Tuning a minibinder against a GIY-YIG domain protein

The target is a GIY-YIG domain-containing protein from the Terrabacteria group, and the sequence shown may be one domain of it.

Target sequence: MAPEKNTAEEETAYVYLLLCGDGTYYCGYTVDMERRLAAHRAGKGAKYTRGRGLLTLVYLERLPNKRAALCREAALKRLPRSRKEALLQSPGNLAGGENGNHL

Starting binder, 92 residues: QKIKKIAIKEGDSWAEQTFEKFRSKKTGEIMYKLTIELKTKDGEEFRATPQASKDKIEENAKIIIEFLKMEFGLSELLEKIYEVFKEYLKAQ

Predicted starting complex, target first:
């Protein structure tokens, strides 16, 4: 009956990168879709990305919990651009998987 | 390399999906790509392009669809996109 313990371990979390229309990357994470929806309704969501043209989801990674996602987000934010771009080609990327050859 | 484009509208929002099938030059595997483009009633545009081998693309697409439903709330539209994609895969 310890809800906080179950919530932390049972929640699937994600870390993601968006490529914005101006060519910059935005790194975010999400751990609780209901809480994220509430933040969006309150105008606190994706503020950095508003008005930046087409947003493309280029990286998505599933993590086992919030703590893992926070650590991963911090690590991704510190990567230089070339390393972020290499990451997009990793087999763990749910948004792109392996580098798709455009035949 | 088959491309199929389908547009679906829900109120003032709409989505477009494109399917691609191609051979990876790195692995030689046949890959599948679903491109989803959303336009919200507020004029914002969003794109996601999950791609993977046949045995993984359905799960990857579902995860991307669920992410988009939580971000934008267009559940009926996005479920329809997923169902149409599953029918495309079944035909492959």
């Amino acid at each position: 009956m310890a809800p906080e313990k179950n919530t932390a371990e049972e929640e699937t979390a994600y870390v993601y990168l968006l490529l914005c229309g101006d060519g910059t990357y935005y790194c975010g994470y999400t751990v609780d879709m209901e809480r994220r929806l509430a933040a969006h309704r309150a105008g606190k969501g994706a503020k950095y990305t508003r008005g930046r043209g087409l947003l493309t989801l280029v990286y998505l990674e599933r993590l086992p919990n919030k703590r893992a996602a926070l650590c991963r987000e911090a690590a991704l934010k510190r990567l230089p651009r070339s390393r972020k771009e290499a990451l997009l080609q990793s087999p763990g990327n749910l948004a792109g998987g392996e580098n798709g050859n455009h035949l | 390399q088959k491309i199929k484009k389908i547009a679906i509208k829900e109120g003032d929002s709409w989505a477009e999906q494109t399917f691609e099938k191609f051979r990876s030059k790195k692995t030689g595997e046949i890959m599948y790509k679903l491109t989803i483009e959303l336009k919200t009633k507020d004029g914002e545009e969003f794109r996601a392009t999950p791609q993977a081998s046949k045995d993984k693309i359905e799960e990857n697409a579902k995860i991307i669809i669920e992410f988009l439903k939580m971000e934008f709330g267009l559940s009926e539209l996005l479920e329809k996109i997923y169902e149409v994609f599953k029918e495309y895969l079944k035909a492959q």

The site includes the edge of a target strand at Leu55 and Leu57, nearby Tyr14 and Tyr16, a helix bearing Met33, Arg36 and Leu37, and the C-terminal loop. The starting binder pairs its fourth strand with that edge and lays its first helix against the tyrosines and the target helix.

All structures and binding effects here are computed, and none is measured in a laboratory. Each candidate is made from the best design so far, called the baseline, and compared with it. Mutations always refer to the binder.

1. The first candidate combines E45Y, A48S and M70E. Binder Glu45 touches target Leu54 and pairs backbones with Leu55, Ala48 rests on target Leu57, and Met70 meets target Met33 and Leu37. Due to these mutations, the predicted interaction is undermined. The binder cannot be placed reliably, so the cause is uncertain, though putting polar groups against nonpolar partners may contribute.

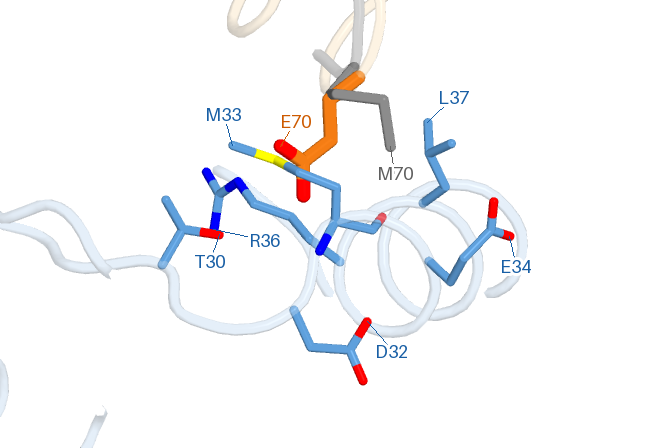
M70E, laid onto the earlier pose near target Met33, Arg36 and Leu37, with the old side chain gray, the new one orange and target residues blue. Throughout, dashed lines are the polar contacts of just the one model drawn; some don't hold up in repeat predictions, and the text doesn't count them.

2. K33R alters a lysine on the binder's third strand that only grazes target His102. When placed in the baseline, it leaves predicted binding about where it was, and it is not kept. The arginine finds no lasting partner, which suggests a peripheral position.

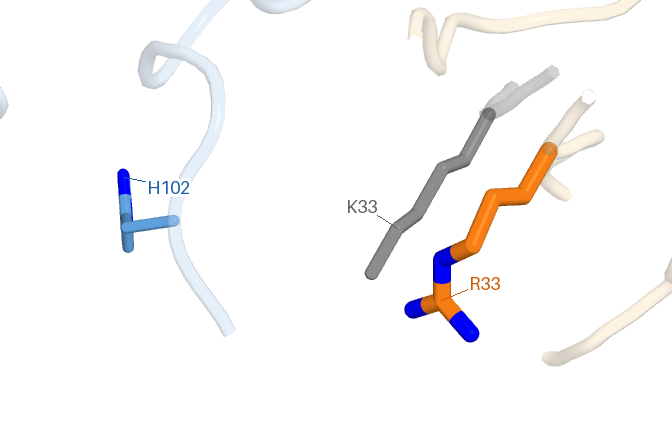
K33R beside target His102.

3. A48G removes the fourth-strand methyl group that rests on target Leu57. If it goes ahead, the baseline is expected to remain the better binder. No dependable bound structure emerges. Glycine probably gives up a small hydrophobic contact while making the strand more flexible.

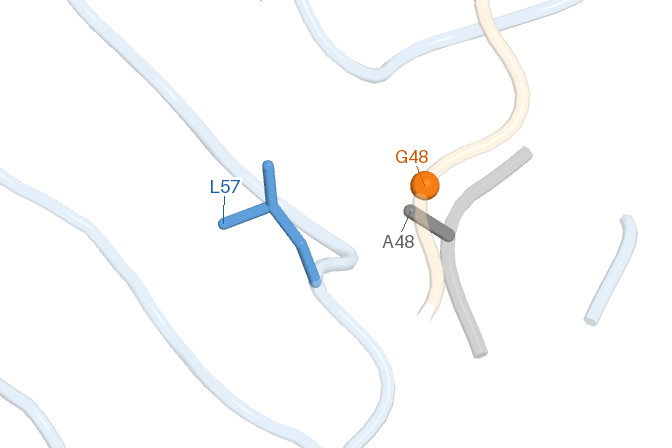
A48G beside target Leu57.

4. Next come Q51A, K56R and K69I. Gln51, in a binder loop, skims target Gly96 through Gly100, while the two first-helix lysines have no stable partners. This variant's predicted binding is stronger than the baseline's, and all three mutations are carried forward. Ala51 forms a backbone hydrogen bond with target Gly96, Arg56 brushes target Pro91, and Ile69 stays unengaged. A smaller residue 51 may let the backbones approach, although its effect is not isolated.

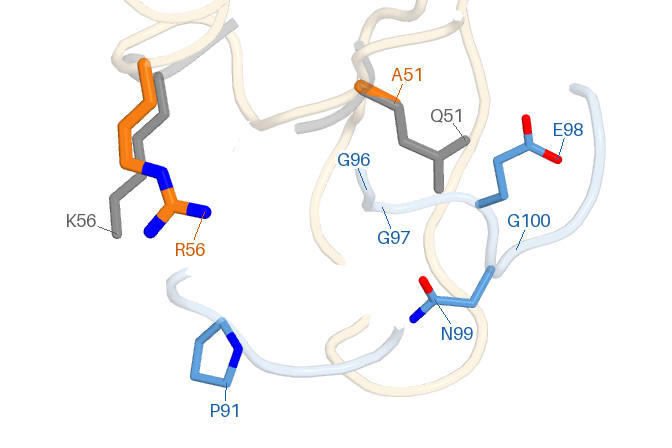
Q51A and K56R with target Pro91 and Gly96 through Gly100.

5. This candidate carries E45W, R47P and E71W. Binder Glu45 and Arg47 pair with the target strand at Leu55 and Leu57, and Glu71 now hydrogen-bonds to target Tyr48. The effect on predicted binding is a large reduction, with no trustworthy placement of the binder. Proline is a natural suspect because it lacks the amide hydrogen used in strand pairing, but either bulky tryptophan could share the blame.

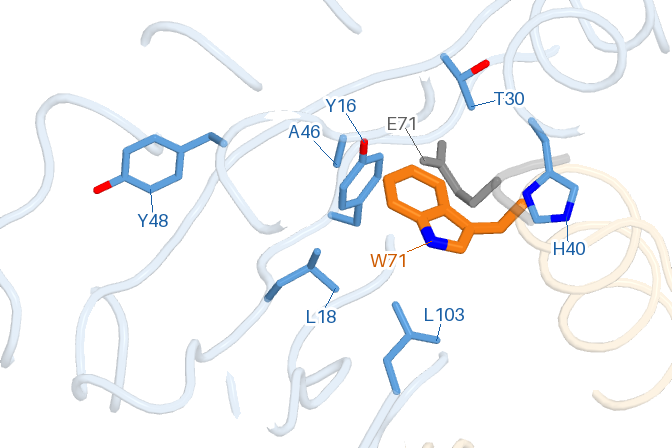
E71W among target Tyr16, Thr30, His40 and Tyr48.

6. R23Q, N60D and E71V are tried together. Binder Arg23 pairs backbones with target Asn101 and touches Leu103, Asn60 grazes target Leu94, and Glu71 bonds to target Tyr48. Due to these mutations, the modelled interaction is severely undermined. Val71 reaches target Met33, but Gln23 and Asp60 hold nothing steadily, and the binder shifts and loses its bond to target Gly96. The loss of hydrogen bonds at separate places probably adds up.

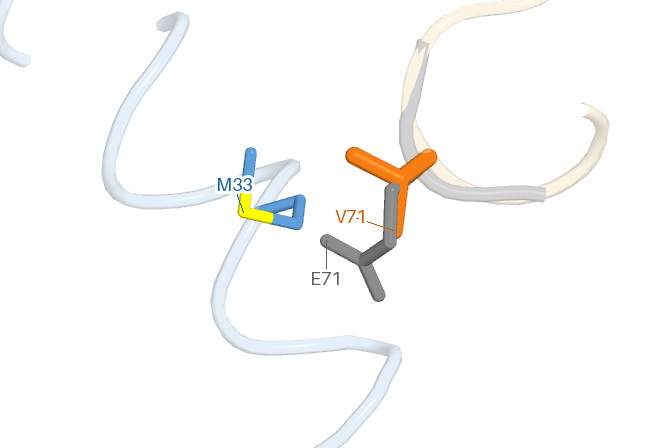
E71V near target Met33, with the old binder laid onto the new pose.

7. Consider K33Y, E44D and M70F. Binder Lys33 lightly touches target Glu98, Glu44 hydrogen-bonds to target Thr49, and Met70 lies against target Tyr14 and Thr30. Placed in the baseline, the set shifts predicted binding very unfavorably. Tyr33 meets target Asn99 and His102, and Phe70 meets target Thr30, Met33 and Arg36, but the bonds to target Thr49 and Gly96 disappear. The binder moves, perhaps to accommodate the rings.

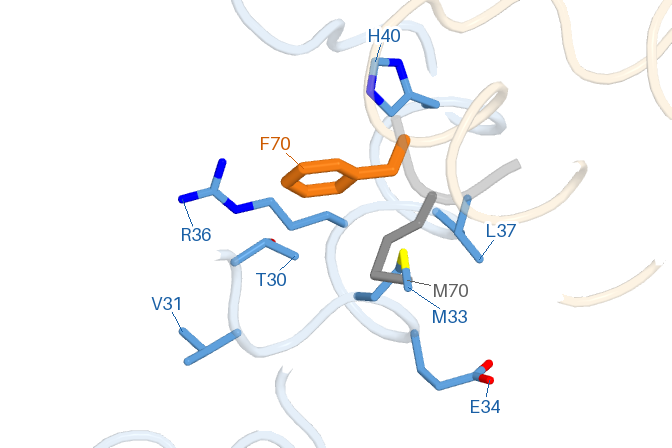
M70F with target Thr30, Met33, Arg36 and His40.

8. E45L replaces the fourth-strand glutamate that lies on target Leu54 and pairs with Leu55. If it goes ahead, the baseline is expected to be roughly matched, so the glutamate stays. Leucine preserves both interactions, plausibly because the hydrogen bonding uses only the backbone and either side chain offers carbon atoms to pack against.

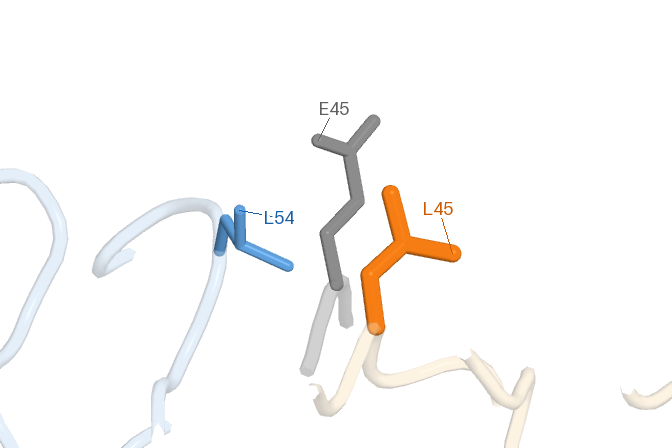
E45L beside target Leu54.

9. I63A trims a first-helix residue that contacts target Tyr14, Arg62 and Leu94. The variant's computed binding is stronger, and it becomes the baseline. Ala63 retains only target Tyr14, while binder Glu66 gains a hydrogen bond to that same tyrosine. Isoleucine may have been crowding this spot, so touching more residues need not mean fitting better.

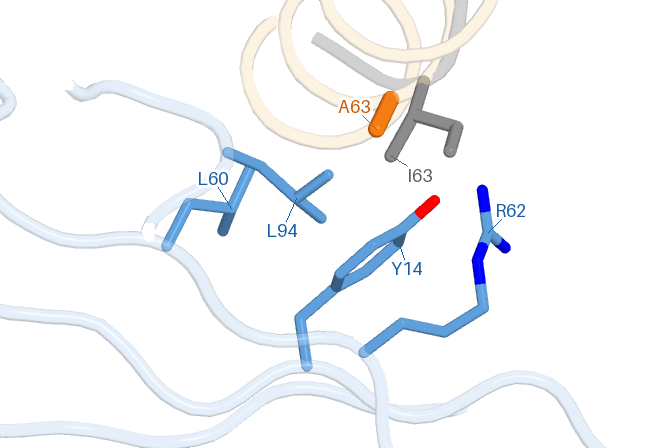
I63A with target Tyr14, Leu60, Arg62 and Leu94.

10. This candidate joins E44D, A48S, I64V and M70Y. Binder Glu44 engages target Thr49 and Arg50, Ala48 and Ile64 share target Leu57, and Met70 spans target Tyr14, Thr30, Val31 and Met33. The predicted effect on binding is neutral, and nothing is kept. Ser48 and Val64 still touch target Leu57, and Tyr70 lies against target Thr30, Met33 and Arg36. New hydrogen bonds to target Arg36 and Tyr16 may offset the one lost at Thr49.

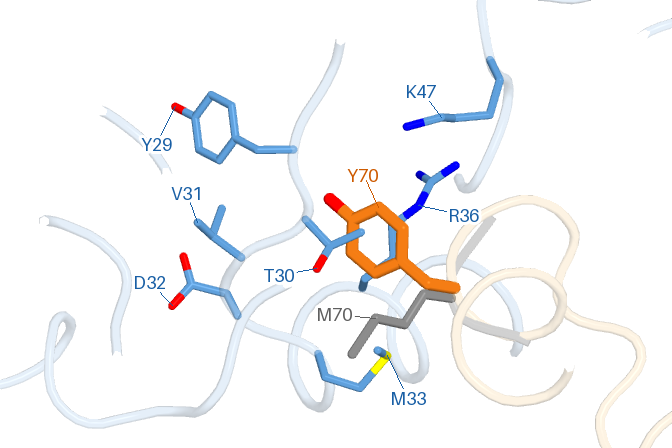
M70Y with target Thr30, Val31, Met33 and Arg36.

11. S75E changes a serine in the binder's second helix that has no regular contact with the target. Due to this mutation, the predicted interaction is reinforced, and Glu75 joins the baseline. It lies along target Leu37 and forms a salt bridge with Arg41. Glutamate seems to supply both the reach and the charge that this part of the target helix can use.

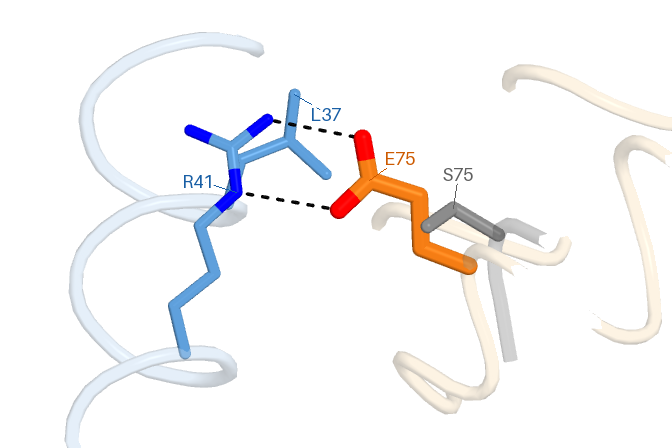
S75E with target Leu37 and Arg41.

12. K33R, D42Q and R47K come next. Binder Lys33 skims target Glu98, loop residue Asp42 is unengaged, and Arg47 touches target Leu54 while pairing with Leu55 and Leu57. Placed in the baseline, they leave computed binding about where it was and are dropped. Arg33 bonds to the backbone of target Glu98, and Gln42 grazes target Arg50. Lys47 loses the packing but keeps the strand pairing, which is probably what matters more.

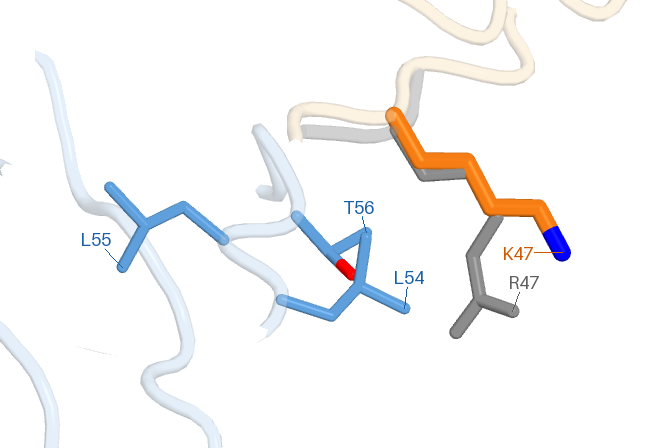
R47K alongside target Leu54, Leu55 and Thr56.

13. Now take E45V, A63V, I64Q and E75D. Binder Glu45 sits at the target's strand edge, Ala63 on target Tyr14, Ile64 on target Leu57 and Ala95, and Glu75 on target Leu37 and Arg41. If these go ahead, the baseline is predicted to be much the better binder. In a shifted complex, Val45 keeps its contacts, and Val63 and Gln64 both reach target Leu94, but Asp75 disengages. The lost salt bridge, renewed bulk at 63 and polarity at 64 could each be costly.

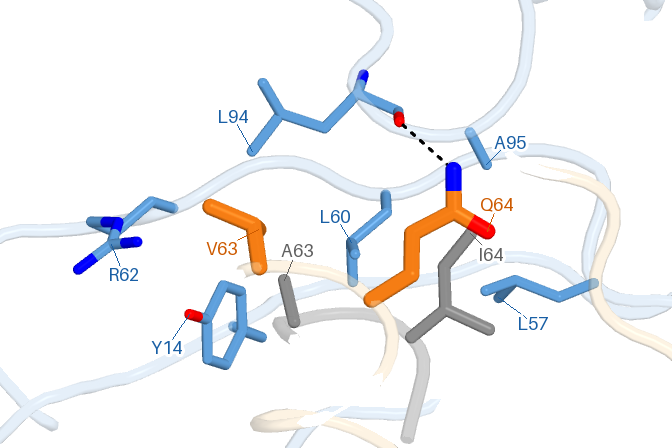
I64Q and A63V with target Tyr14, Leu57, Leu94 and Ala95.

14. This candidate contains F46Y, F67E, F72W and E75D. Binder Phe46 covers target Leu18, Leu55 and Leu57, and Phe67 covers target Tyr16, Thr30, Leu57 and Leu60. Phe72 touches target Thr49, and Glu75 bridges to target Arg41. The variant's predicted binding is far weaker than the baseline's, and its position on the target is unresolved. Putting a charge in the largely hydrophobic seat of Phe67 is a likely cause, though it is not tested alone.

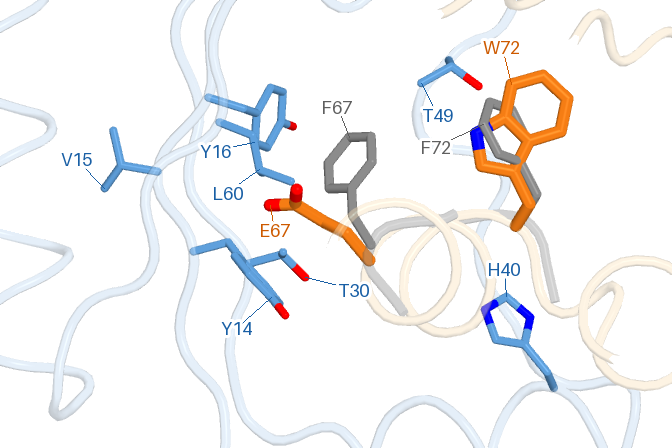
F67E and F72W, laid onto the earlier pose near target Tyr16, Thr30, Thr49 and Leu60.

15. E71K reverses the charge of a first-helix residue that now hydrogen-bonds to target Thr30 and forms a salt bridge with Arg36. Its effect on predicted binding is neutral, and the baseline stands. Lys71 rests on target Tyr16 instead, and neighboring contacts rearrange. That repacking may compensate, or the salt bridge may have been worth little.

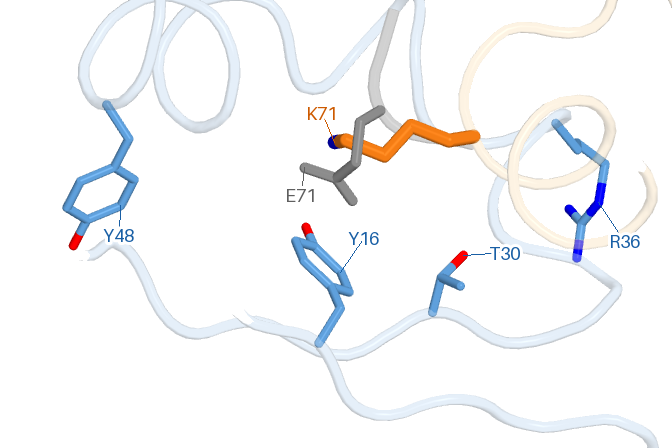
E71K with target Tyr16, Thr30, Arg36 and Tyr48.

16. K33R returns alone, in a baseline where the lysine just reaches target Glu98. The modelled interaction is essentially undisturbed, and lysine is retained. Arg33 hydrogen-bonds to the backbone of target Glu98, and binder Glu20 engages target His102. These additions bring no clear benefit, perhaps because bonds to a terminal loop compete with water.

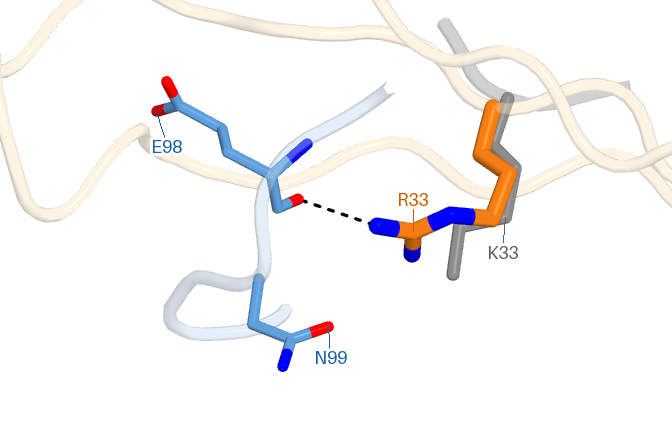
K33R near target Glu98 and Asn99.

17. R47A, N60D, A63L and F67L are combined. Binder Arg47 pairs with the target strand, Asn60 touches target Leu94, Ala63 touches target Tyr14, and Phe67 sits among target Tyr16, Thr30, Leu57 and Leu60. Placed in the baseline, they shift predicted binding sharply for the worse. With no credible complex to inspect, crowding at 63 and loss of the ring at 67 are only plausible explanations.

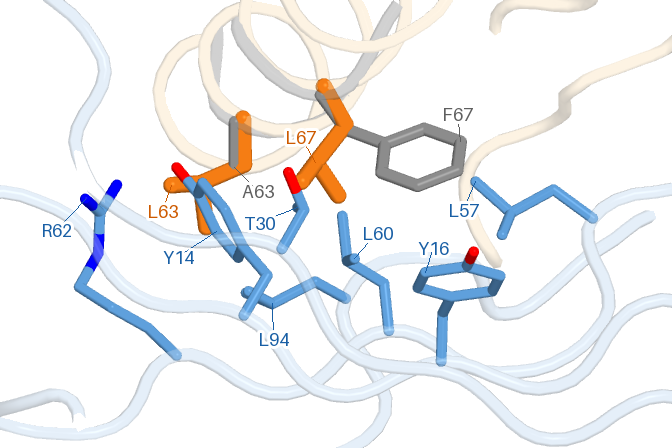
F67L and A63L with target Tyr14, Tyr16, Leu57 and Leu60.

18. This candidate brings T27S, E45L, N60K and I69K. Binder Thr27 is in a loop without a steady partner, Glu45 lies on target Leu54, Asn60 on target Leu94, and Ile69 now on target Leu37. If these go ahead, the baseline is expected to be outperformed, so all four are adopted. Lys60 keeps target Leu94 and hydrogen-bonds to the backbone at Asn93 and Gly96. Ser27 remains free, Leu45 keeps the old contacts, and Lys69 only brushes the target helix. Lysine's reach toward loop carbonyls at position 60 could explain the gain, but no candidate isolates it.

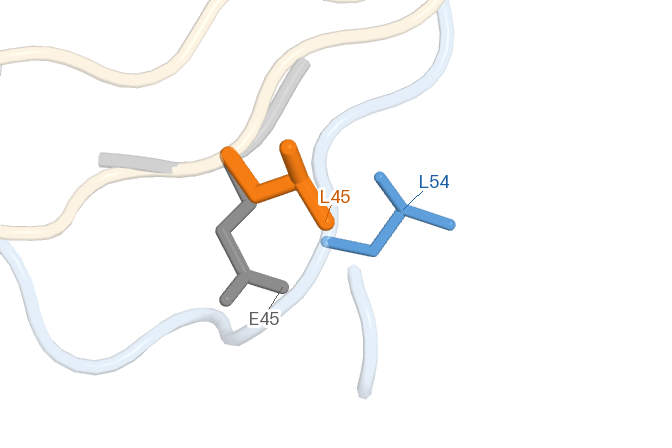
E45L against target Leu54.

19. D42Y replaces a binder loop aspartate that makes glancing contact with target Lys47. The variant's predicted binding is weaker than the baseline's, and it is discarded. Tyr42 settles against target His40 and Gly45. Elsewhere, binder Glu71 trades target Thr30 for Tyr16, and packing on target Val31 and Gly100 is lost. These mixed changes do not clearly explain the decline.

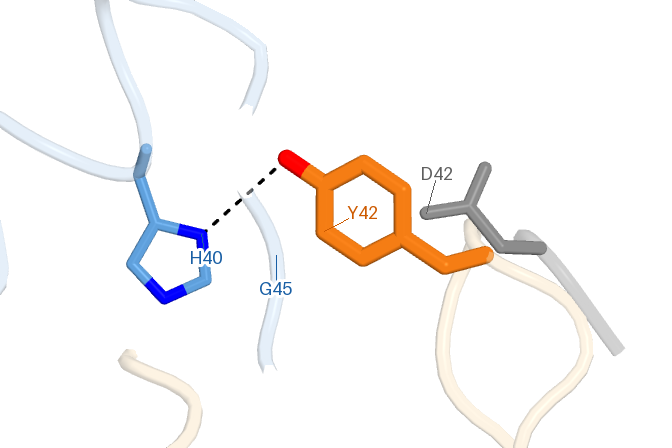
D42Y near target His40 and Gly45, with the old binder laid onto the new pose.

The best design is candidate 18, which is predicted to bind far better than the start. It carries T27S, E45L, Q51A, K56R, N60K, I63A and S75E, with position 69 back at its original lysine.

Final sequence: QKIKKIAIKEGDSWAEQTFEKFRSKKSGEIMYKLTIELKTKDGELFRATPAASKDRIEEKAKAIIEFLKMEFGLEELLEKIYEVFKEYLKAQ

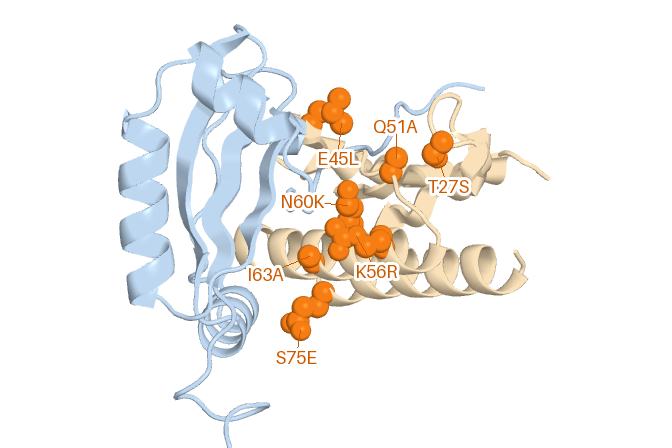
The whole final complex, with the target pale blue, the binder pale orange and side chains that differ from the start as orange spheres.

The predictions favor a binder whose residues 45 and 47 pair backbones with target Leu55 and Leu57. Glutamate or leucine serves at 45, and arginine or lysine at 47. Beside this pairing, binder Phe46, Ala48, Ile64 and Phe67 form a hydrophobic cluster around target Leu57, while flexible Met70 spreads from target Tyr14 to the helix. Tyrosine at 70 is tolerated in one combination.

Single mutations give the clearest support to a small alanine at 63, facing target Tyr14, and a glutamate at 75, reaching target Arg41. Grouped mutations also favor binder Ala51, Arg56 and Lys60, which hydrogen-bond to the backbone of the target's C-terminal loop in the final model.

The predictions argue against glycine at binder position 48 and tyrosine at 42. Less certainly, since other mutations accompany them, they also disfavor proline in the pairing strand, aspartate at 60 or 75, larger residues at 63, and giving up the aromatic ring at 67.